The binder covers a largely helical surface on a RelA/SpoT domain-containing protein from Raineyella antarctica. Methionine, leucine and aromatic side chains make much of this surface hydrophobic, with charged and polar residues alongside them. The starting design is a 66-residue minibinder that meets it with two helices and a short C-terminal loop.

Target sequence: MVTANVALRQMCRRLGLNAKVTQRLKRMETIRDKLLREPGLNLDRMQDFGGCRVIVPTIEDAYRLRDRILRRHPDARVKDYVAEPRGSGYRAIHVIAEYGLPKKPIEIQIRTPEMHEWADMVERVSGMLGINYKQEGHAEFQLWAKVLSRILELQAAGRPVPEALRENYAAVTQRLFRDLEGR

Starting binder sequence: MSRRGLSPADRRRERARRARRRAYEEMLEALRAWKERDSSSGDLRRALRRVLRTVLRWGERYAESQ

In silico complex, binder last:
């Protein structure tokens, strides 16, 4: 029996990708909180109950891995948050495919190091701010993170960062810094 | 590719990546230190400022010197 983690490591080796594969398990506390908030949610239907994260060097590598997974699992579902980022600025490729016996859907998150650092930063800082900061400061942080995500996207594509976007980033950064000082 | 075969452009890109990773690790250190501190409101504001300064420095490595 081949787990998703093992299969993904093998795929990355065959593709010659310098990849880091980690297994994700939702913490029981997170699963419980979702079940309490969404009364119709069933564990059998939670697609992100377990999964894997794969960090690959480039966006091209991310698409190469997606395509290889689709060849092995032709009915897998793909969510392309590189082409259509989430409103927060989150970018990744998600592939949901079945693994194991009995077969269960596993969510595979494919990220570049820059996408992963961004996502990890946002998660950690949002947690810190949500407990300890006014809603207005939280909103400024979210806007700052979204503007940064756009800059990262352009840089990954080898495109210049427009002056207007750099000015927007600087302006949002200044507002965020002023909020920390209490006005 | 030779044993030492990075071009000058590749070496510049690798240095930029290392600088970004180092800034990211500094951010994680600041977050760790914040979690270990008591959360009085005065101490909290100063600790938040420190964390966000490291986050802003990390972001700047992407915005300016990529």
């Amino acid at each position: 029996m081949v787990t998703a983690n093992v299969a993904l490591r093998q795929m990355c080796r065959r593709l010659g990708l310098n990849a880091k594969v980690t297994q994700r398990l939702k913490r029981m506390e997170t699963i419980r909180d979702k079940l309490l908030r969404e009364p119709g949610l069933n564990l059998d239907r939670m697609q992100d109950f377990g999964g894997c994260r794969v960090i690959v060097p480039t966006i091209e590598d991310a698409y190469r891995l997606r395509d290889r997974i689709l060849r092995r699992h032709p009915d897998a579902r793909v969510k392309d948050y590189v082409a259509e980022p989430r409103g927060s600025g989150y970018r990744a490729i998600h592939v949901i495919a079945e693994y194991g016996l009995p077969k269960k859907p596993i969510e595979i998150q494919i990220r570049t190091p820059e996408m992963h650092e961004w996502a990890d930063m946002v998660e950690r800082v949002s947690g810190m701010l949500g407990i300890n900061y006014k809603q207005e400061g939280h909103a400024e942080f979210q806007l700052w993170a979204k503007v940064l995500s756009r800059i990262l996207e352009l840089q990954a594509a080898g495109r210049p960062v427009p002056e207007a976007l750099r000015e927007n980033y600087a302006a949002v950064t200044q507002r965020l810094f002023r909020d920390l000082e209490g006005r | 590719m030779s044993r030492r075969g990075l071009s000058p452009a590749d070496r510049r890109r690798e240095r930029a990546r290392r600088a970004r990773r180092r800034a990211y690790e500094e951010m994680l250190e600041a977050l760790r230190a914040w979690k270990e501190r008591d959360s009085s409101s005065g101490d909290l504001r100063r600790a938040l400022r420190r964390v966000l300064r490291t986050v802003l420095r990390w972001g700047e490595r992407y915005a300016e010197s990529q």

All structures and outcomes here are computed, with each effect judged at a predicted interface and none measured. Each mutant is made from, and compared with, the parent sequence, meaning the best design up to that point.

## Mutant 1: Y62N

Y62N reduces predicted binding. In the parent sequence, Y62 on the second helix rests against target E114 and L152, hydrogen-bonds to target E117 and makes a backbone hydrogen bond to target Q155. The mutant cannot be placed reliably on the target, so its contacts are unknown. Asparagine is probably too short to cover the same surface and still reach E117. The parent sequence is retained.

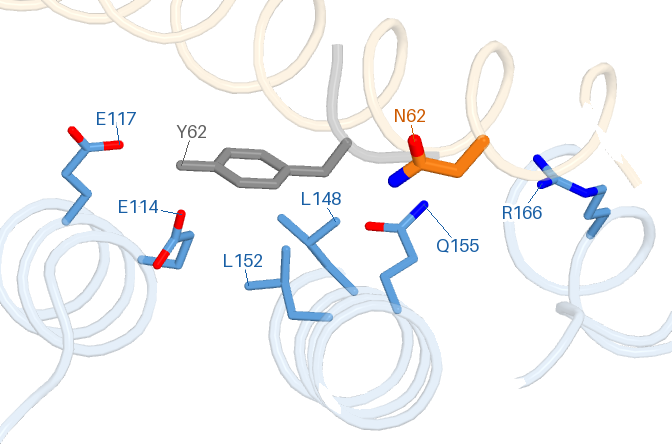
Y62N laid onto the parent pose, with the old side chain in gray, the new one in orange and target residues, including E114, E117, L152 and Q155, in blue. Throughout, dashed lines are the polar contacts of just the one model drawn; the text goes by what most predictions agree on, which may be fewer bonds.

## Mutant 2: E26L

The E26L mutant ranks lower than the parent sequence. Binder E26, on the first helix, has no consistent partner on the target, and the leucine version yields no trustworthy pose. The contacts do not explain this loss, and the mutation is dropped.

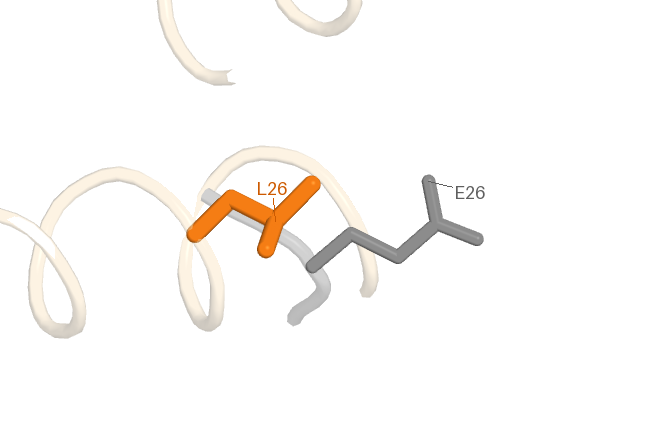
E26L laid onto the parent pose, with no target residue near enough to be drawn.

## Mutant 3: L31I

L31I is predicted to be tolerated, with no clear gain. Leucine at this first-helix position lies against target R124, and isoleucine keeps that contact while also reaching target M128. The two isomers appear to offer similarly useful hydrophobic surface, despite the added neighbor. L31 stays.

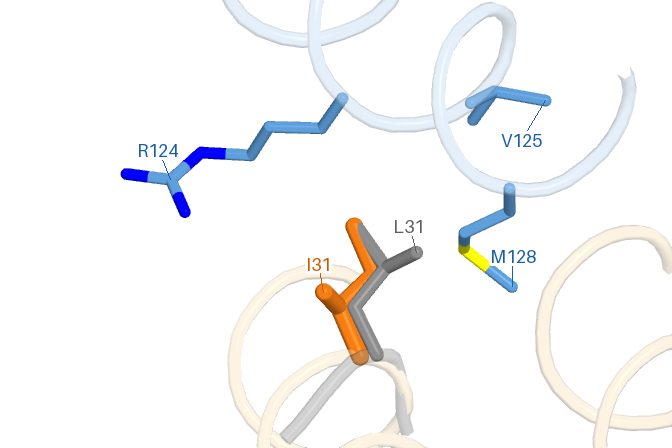
L31I beside target R124, V125 and M128.

## Mutant 4: L48F

Predicted binding is essentially unchanged by L48F. On the second helix, L48 sits against target M128 and Y133. The larger phenylalanine touches both and adds target L129, while elsewhere binder L56 loses contact with target T173. The site seems to have room for either hydrophobic residue, and the gain and loss may offset each other. The parent sequence keeps L48.

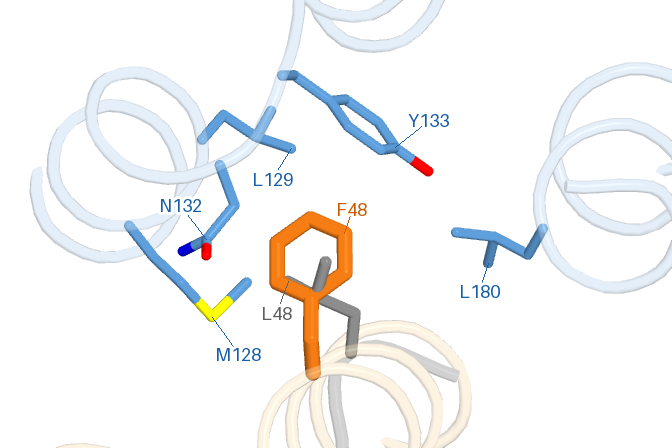
L48F among target M128, L129, N132, Y133 and L180.

## Mutant 5: A63V

A63V improves predicted binding. The alanine, in the loop just after the second helix, contacts target I151 and Y169 and makes a backbone hydrogen bond to target R166. Valine keeps the Y169 contact and the hydrogen bond, though it no longer engages I151 in this model. Its branched side chain may fit more snugly against the tyrosine ring, but no new contact accounts for the gain. A63V enters the parent sequence.

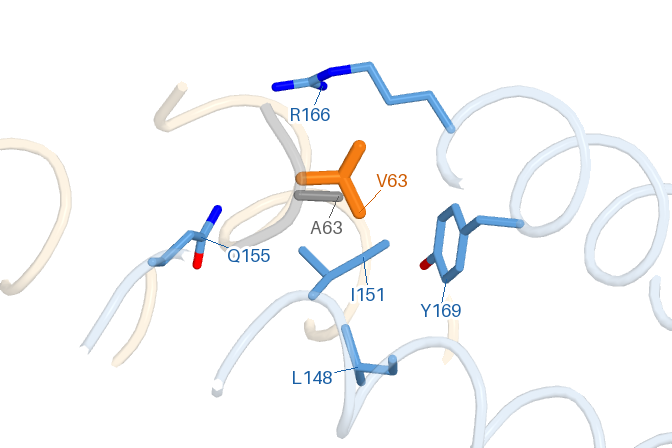
A63V with nearby target residues, including I151, R166 and Y169.

## Mutant 6: Q66W

Q66W ranks about level with the parent sequence. The binder's last residue now lies against target R166, and as tryptophan it meets target Q155 and V161 instead. Chain ends are often mobile, which may be why a large ring here changes partners without a computed benefit. The mutation is not carried forward.

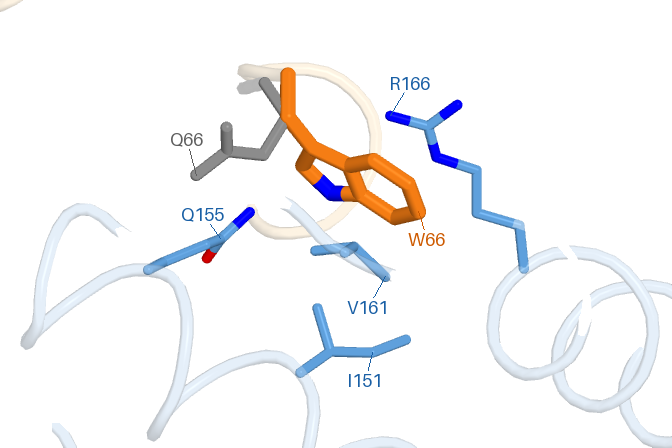
Q66W near target I151, Q155, V161 and R166.

## Mutant 7: D10E/W58Y

The double mutant D10E/W58Y underperforms in silico. Position 10, on the first helix, makes no persistent contact as either acid. W58, on the second helix, is nestled among target E117, W118, M121, W144 and L148. Tyrosine still touches E117 and M121 and hydrogen-bonds to the backbone of W118, but gives up the packing against W118, W144 and L148. Binder R49 also loses its hydrogen bond to the backbone of target L180.

The likeliest reading is that a single ring fills this hydrophobic site less well than the indole, although the two mutations are not tested separately. Neither is kept.

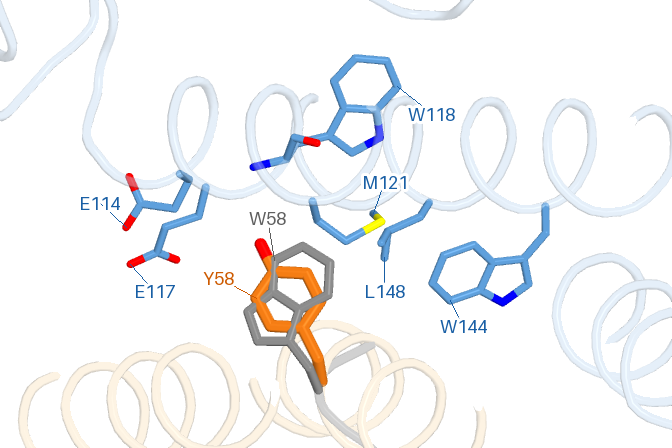
W58Y surrounded by target E114, E117, W118, M121, W144 and L148.

## Mutant 8: R49V/V63F

R49V/V63F is computed to be unfavorable. In the parent sequence, R49 on the second helix lies along target L180 and hydrogen-bonds to its backbone, while loop residue V63 contacts target Y169 and makes a backbone hydrogen bond to target R166. The mutant's placement is too uncertain to assign new contacts. Valine lacks the reach and side-chain donors of arginine, and phenylalanine could crowd the loop site, so either or both may be responsible. The pair is discarded.

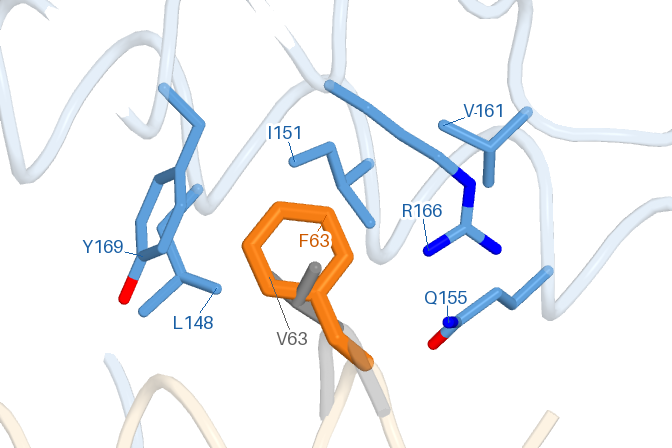
V63F with target residues including I151, Q155, R166 and Y169.

## Mutant 9: Y62R

Y62R is predicted to be advantageous. Arginine preserves the tyrosine's contacts with target E114 and L152, and replaces the hydrogen bond to target E117 with a salt bridge. The backbone hydrogen bond to target Q155 shifts from binder position 62 to V63, which loses its own to target R166. A close approach between two positive charges, binder K35 and target R124, also disappears.

Set beside Y62N, this suggests that the position needs length more than a ring. Arginine offers a long aliphatic stem for packing and a positive tip suited to this acidic patch. Y62R joins A63V in the parent sequence.

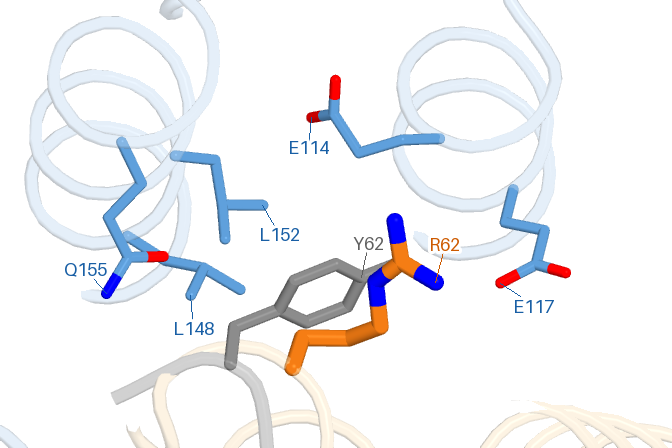
Y62R next to target E114, E117, L148, L152 and Q155.

## Mutant 10: L28M/G59A

L28M/G59A outperforms the parent sequence in silico. On the first helix, L28 touches target R124, and methionine extends that contact to target D120. On the second, G59 only grazes target W144, L148 and Y169, whereas alanine settles against W144. The binder's C-terminal end adjusts too: backbone hydrogen bonds to target Q155 now come from R62 and E64 in place of V63, and E64 also rests against Q155.

Methionine adds flexible reach, and alanine supplies a methyl group while favoring a helix more than glycine does. Either could help, and this mutant cannot divide the credit. Both are carried forward.

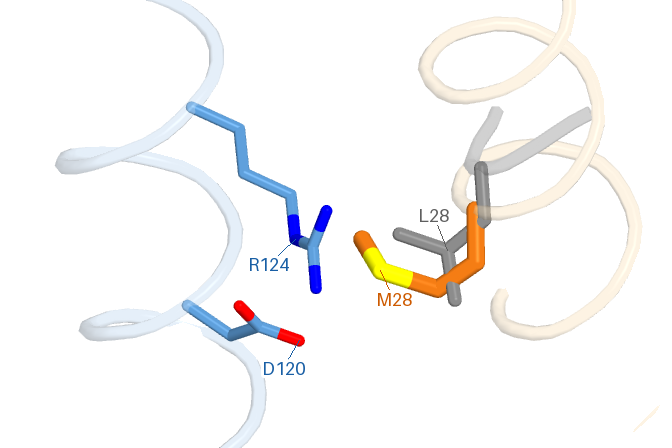
L28M alongside target D120 and R124.

## Mutant 11: E60Q

E60Q leaves predicted binding about the same. Neither glutamate nor glutamine at this second-helix position holds a contact with the target, so the charge appears dispensable. Backbone hydrogen bonds from binder R62 to target Q155 and from binder E64 to target R166 are lost without evident cost. E60 is retained.

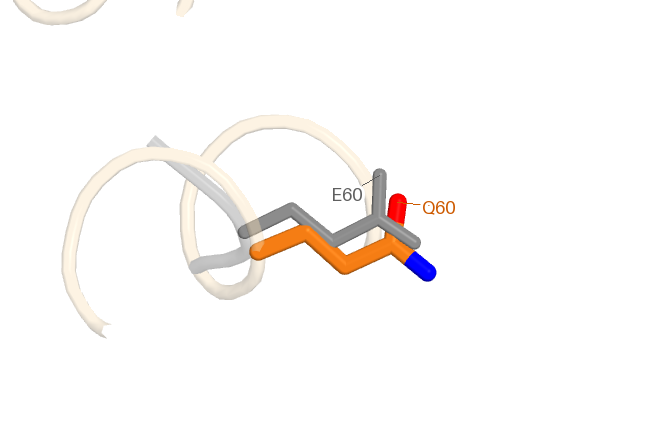
E60Q, with no target residue within drawing distance.

## Mutant 12: R46A

R46A is computed to be neutral. This second-helix position forms no lasting interaction with the target before or after the mutation, which fits the lack of effect from removing a long, charged side chain. The parent sequence does not change.

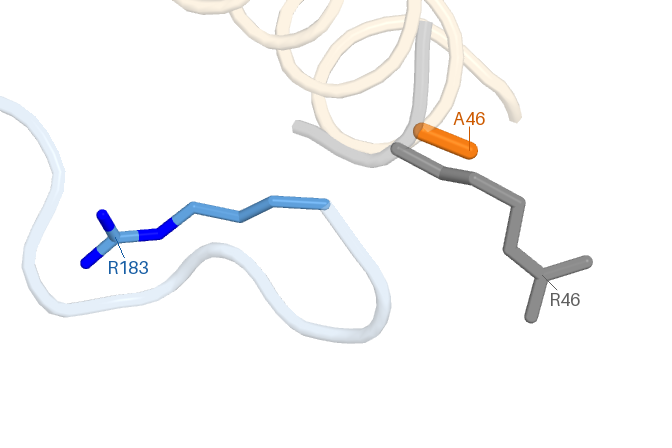
R46A in the vicinity of target R183.

## Mutant 13: Q66D

With Q66D, the design ranks much as before. The terminal glutamine only brushes target R166 in the current parent sequence, and aspartate finds no regular partner, despite having a charge that could complement that arginine. The same backbone hydrogen bonds lost with E60Q are lost again. Together with Q66W, this suggests that the last side chain contributes little. Q66 stays.

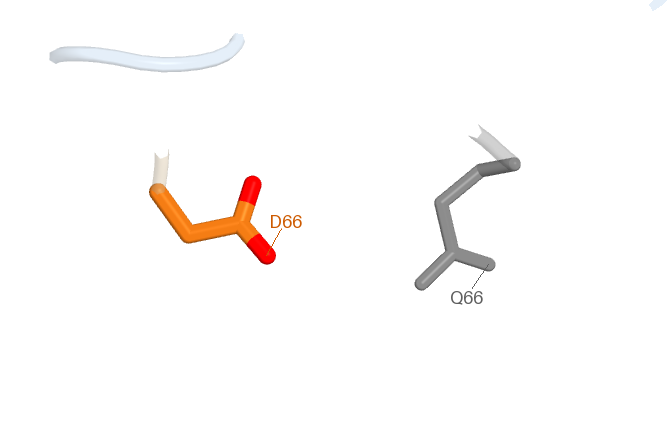
Q66D with the parent binder laid onto the mutant pose and no target residue close enough to show.

## Mutant 14: L56E

L56E is predicted to be severely damaging. L56, on the second helix, lies against the aromatic ring of target F177, and with glutamate in its place no dependable pose emerges. A carboxylate on this hydrophobic surface would have to shed water while also giving up the leucine's packing, a plausible cause of so large a drop. The mutation is rejected.

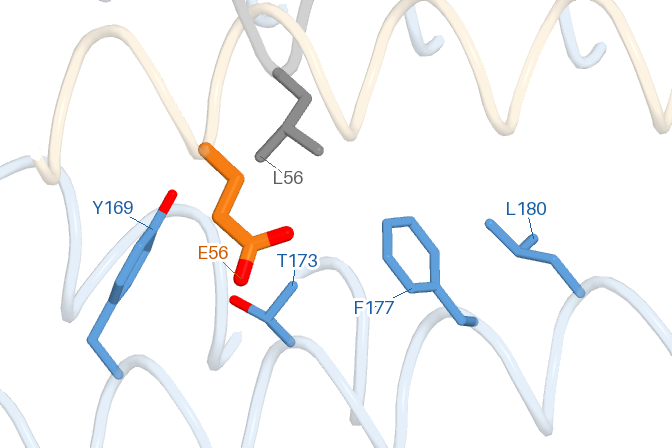
L56E with target Y169, T173, F177 and L180.

## Mutant 15: R21H

Predicted binding is effectively unchanged with R21H. Although R21 on the first helix forms a salt bridge with target E117 in the starting design, it has no stable contact in the current parent sequence, where binder R62 pairs with that glutamate. Histidine makes none either, so there seems to be little to lose. R21 is kept.

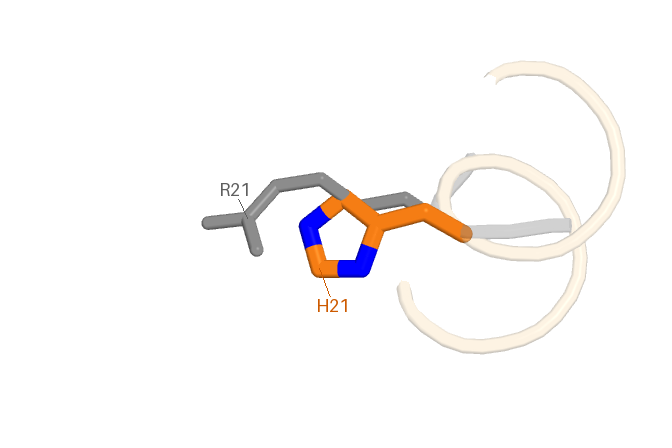
R21H, with no target residue close enough to appear.

## Mutant 16: E64N

E64N is tolerated in silico, ranking about even with the parent sequence. Loop residue E64 leans on target Q155 and makes backbone hydrogen bonds to target Q155 and R166, none of which asparagine maintains. Binder R62 also loses its backbone bond to Q155, while V63 gains one. The loop appears to have several arrangements of similar value. E64N is not adopted.

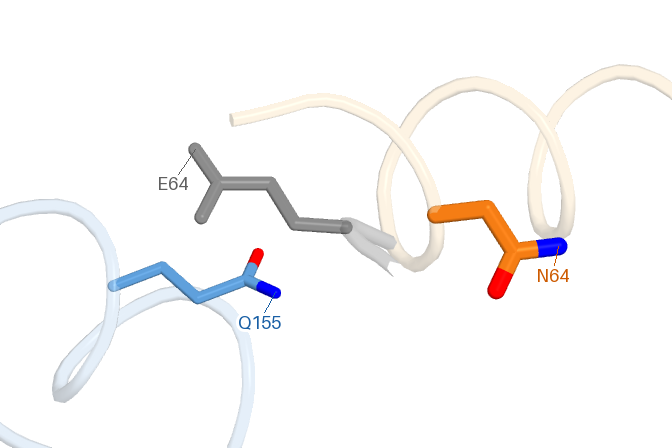
E64N beside target Q155.

## The final design

The best design overall is mutant 10, which carries L28M/G59A/Y62R/A63V relative to the start. It ranks far higher than the starting design, and its interface is predicted with confidence.

Final binder sequence: MSRRGLSPADRRRERARRARRRAYEEMMEALRAWKERDSSSGDLRRALRRVLRTVLRWAERRVESQ

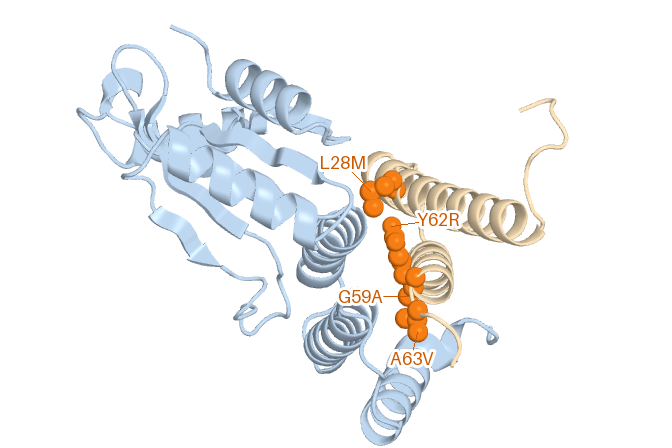
The final complex, with the target in pale blue, the binder in pale orange and the side chains changed by L28M/G59A/Y62R/A63V as orange spheres.

## What this target wants from a binder

The predictions favor a continuous hydrophobic face on the binder's second helix. Binder L48 and V51 cover target M128, binder L52 and L56 meet target F177, and binder V55 and A59 lie against target W144. Binder W58 occupies the site formed by target E117, W118, M121 and L148. The first helix adds Y24, M27, M28, L31 and W34 along the target's E117 to N132 stretch. Several of these positions are never mutated, so their roles rest on modelled contacts alone.

At binder position 62, the predictions prefer a long, positive side chain that pairs with target E117, and at 63 they prefer valine to alanine beside target Y169. Methionine at 28 and alanine at 59 are favored as a pair. Isoleucine at 31 and phenylalanine at 48 are acceptable alternatives, and the substitutions tried at 21, 46, 60, 64 and 66 make little computed difference.

Above all, the predictions argue against an acidic residue in place of binder L56. They also disfavor a short amide at 62 and leucine at 26, even though position 26 has no consistent target contact. With less certainty, because the evidence comes from double mutants, they favor keeping the full tryptophan ring at 58 and avoiding valine at 49 combined with phenylalanine at 63.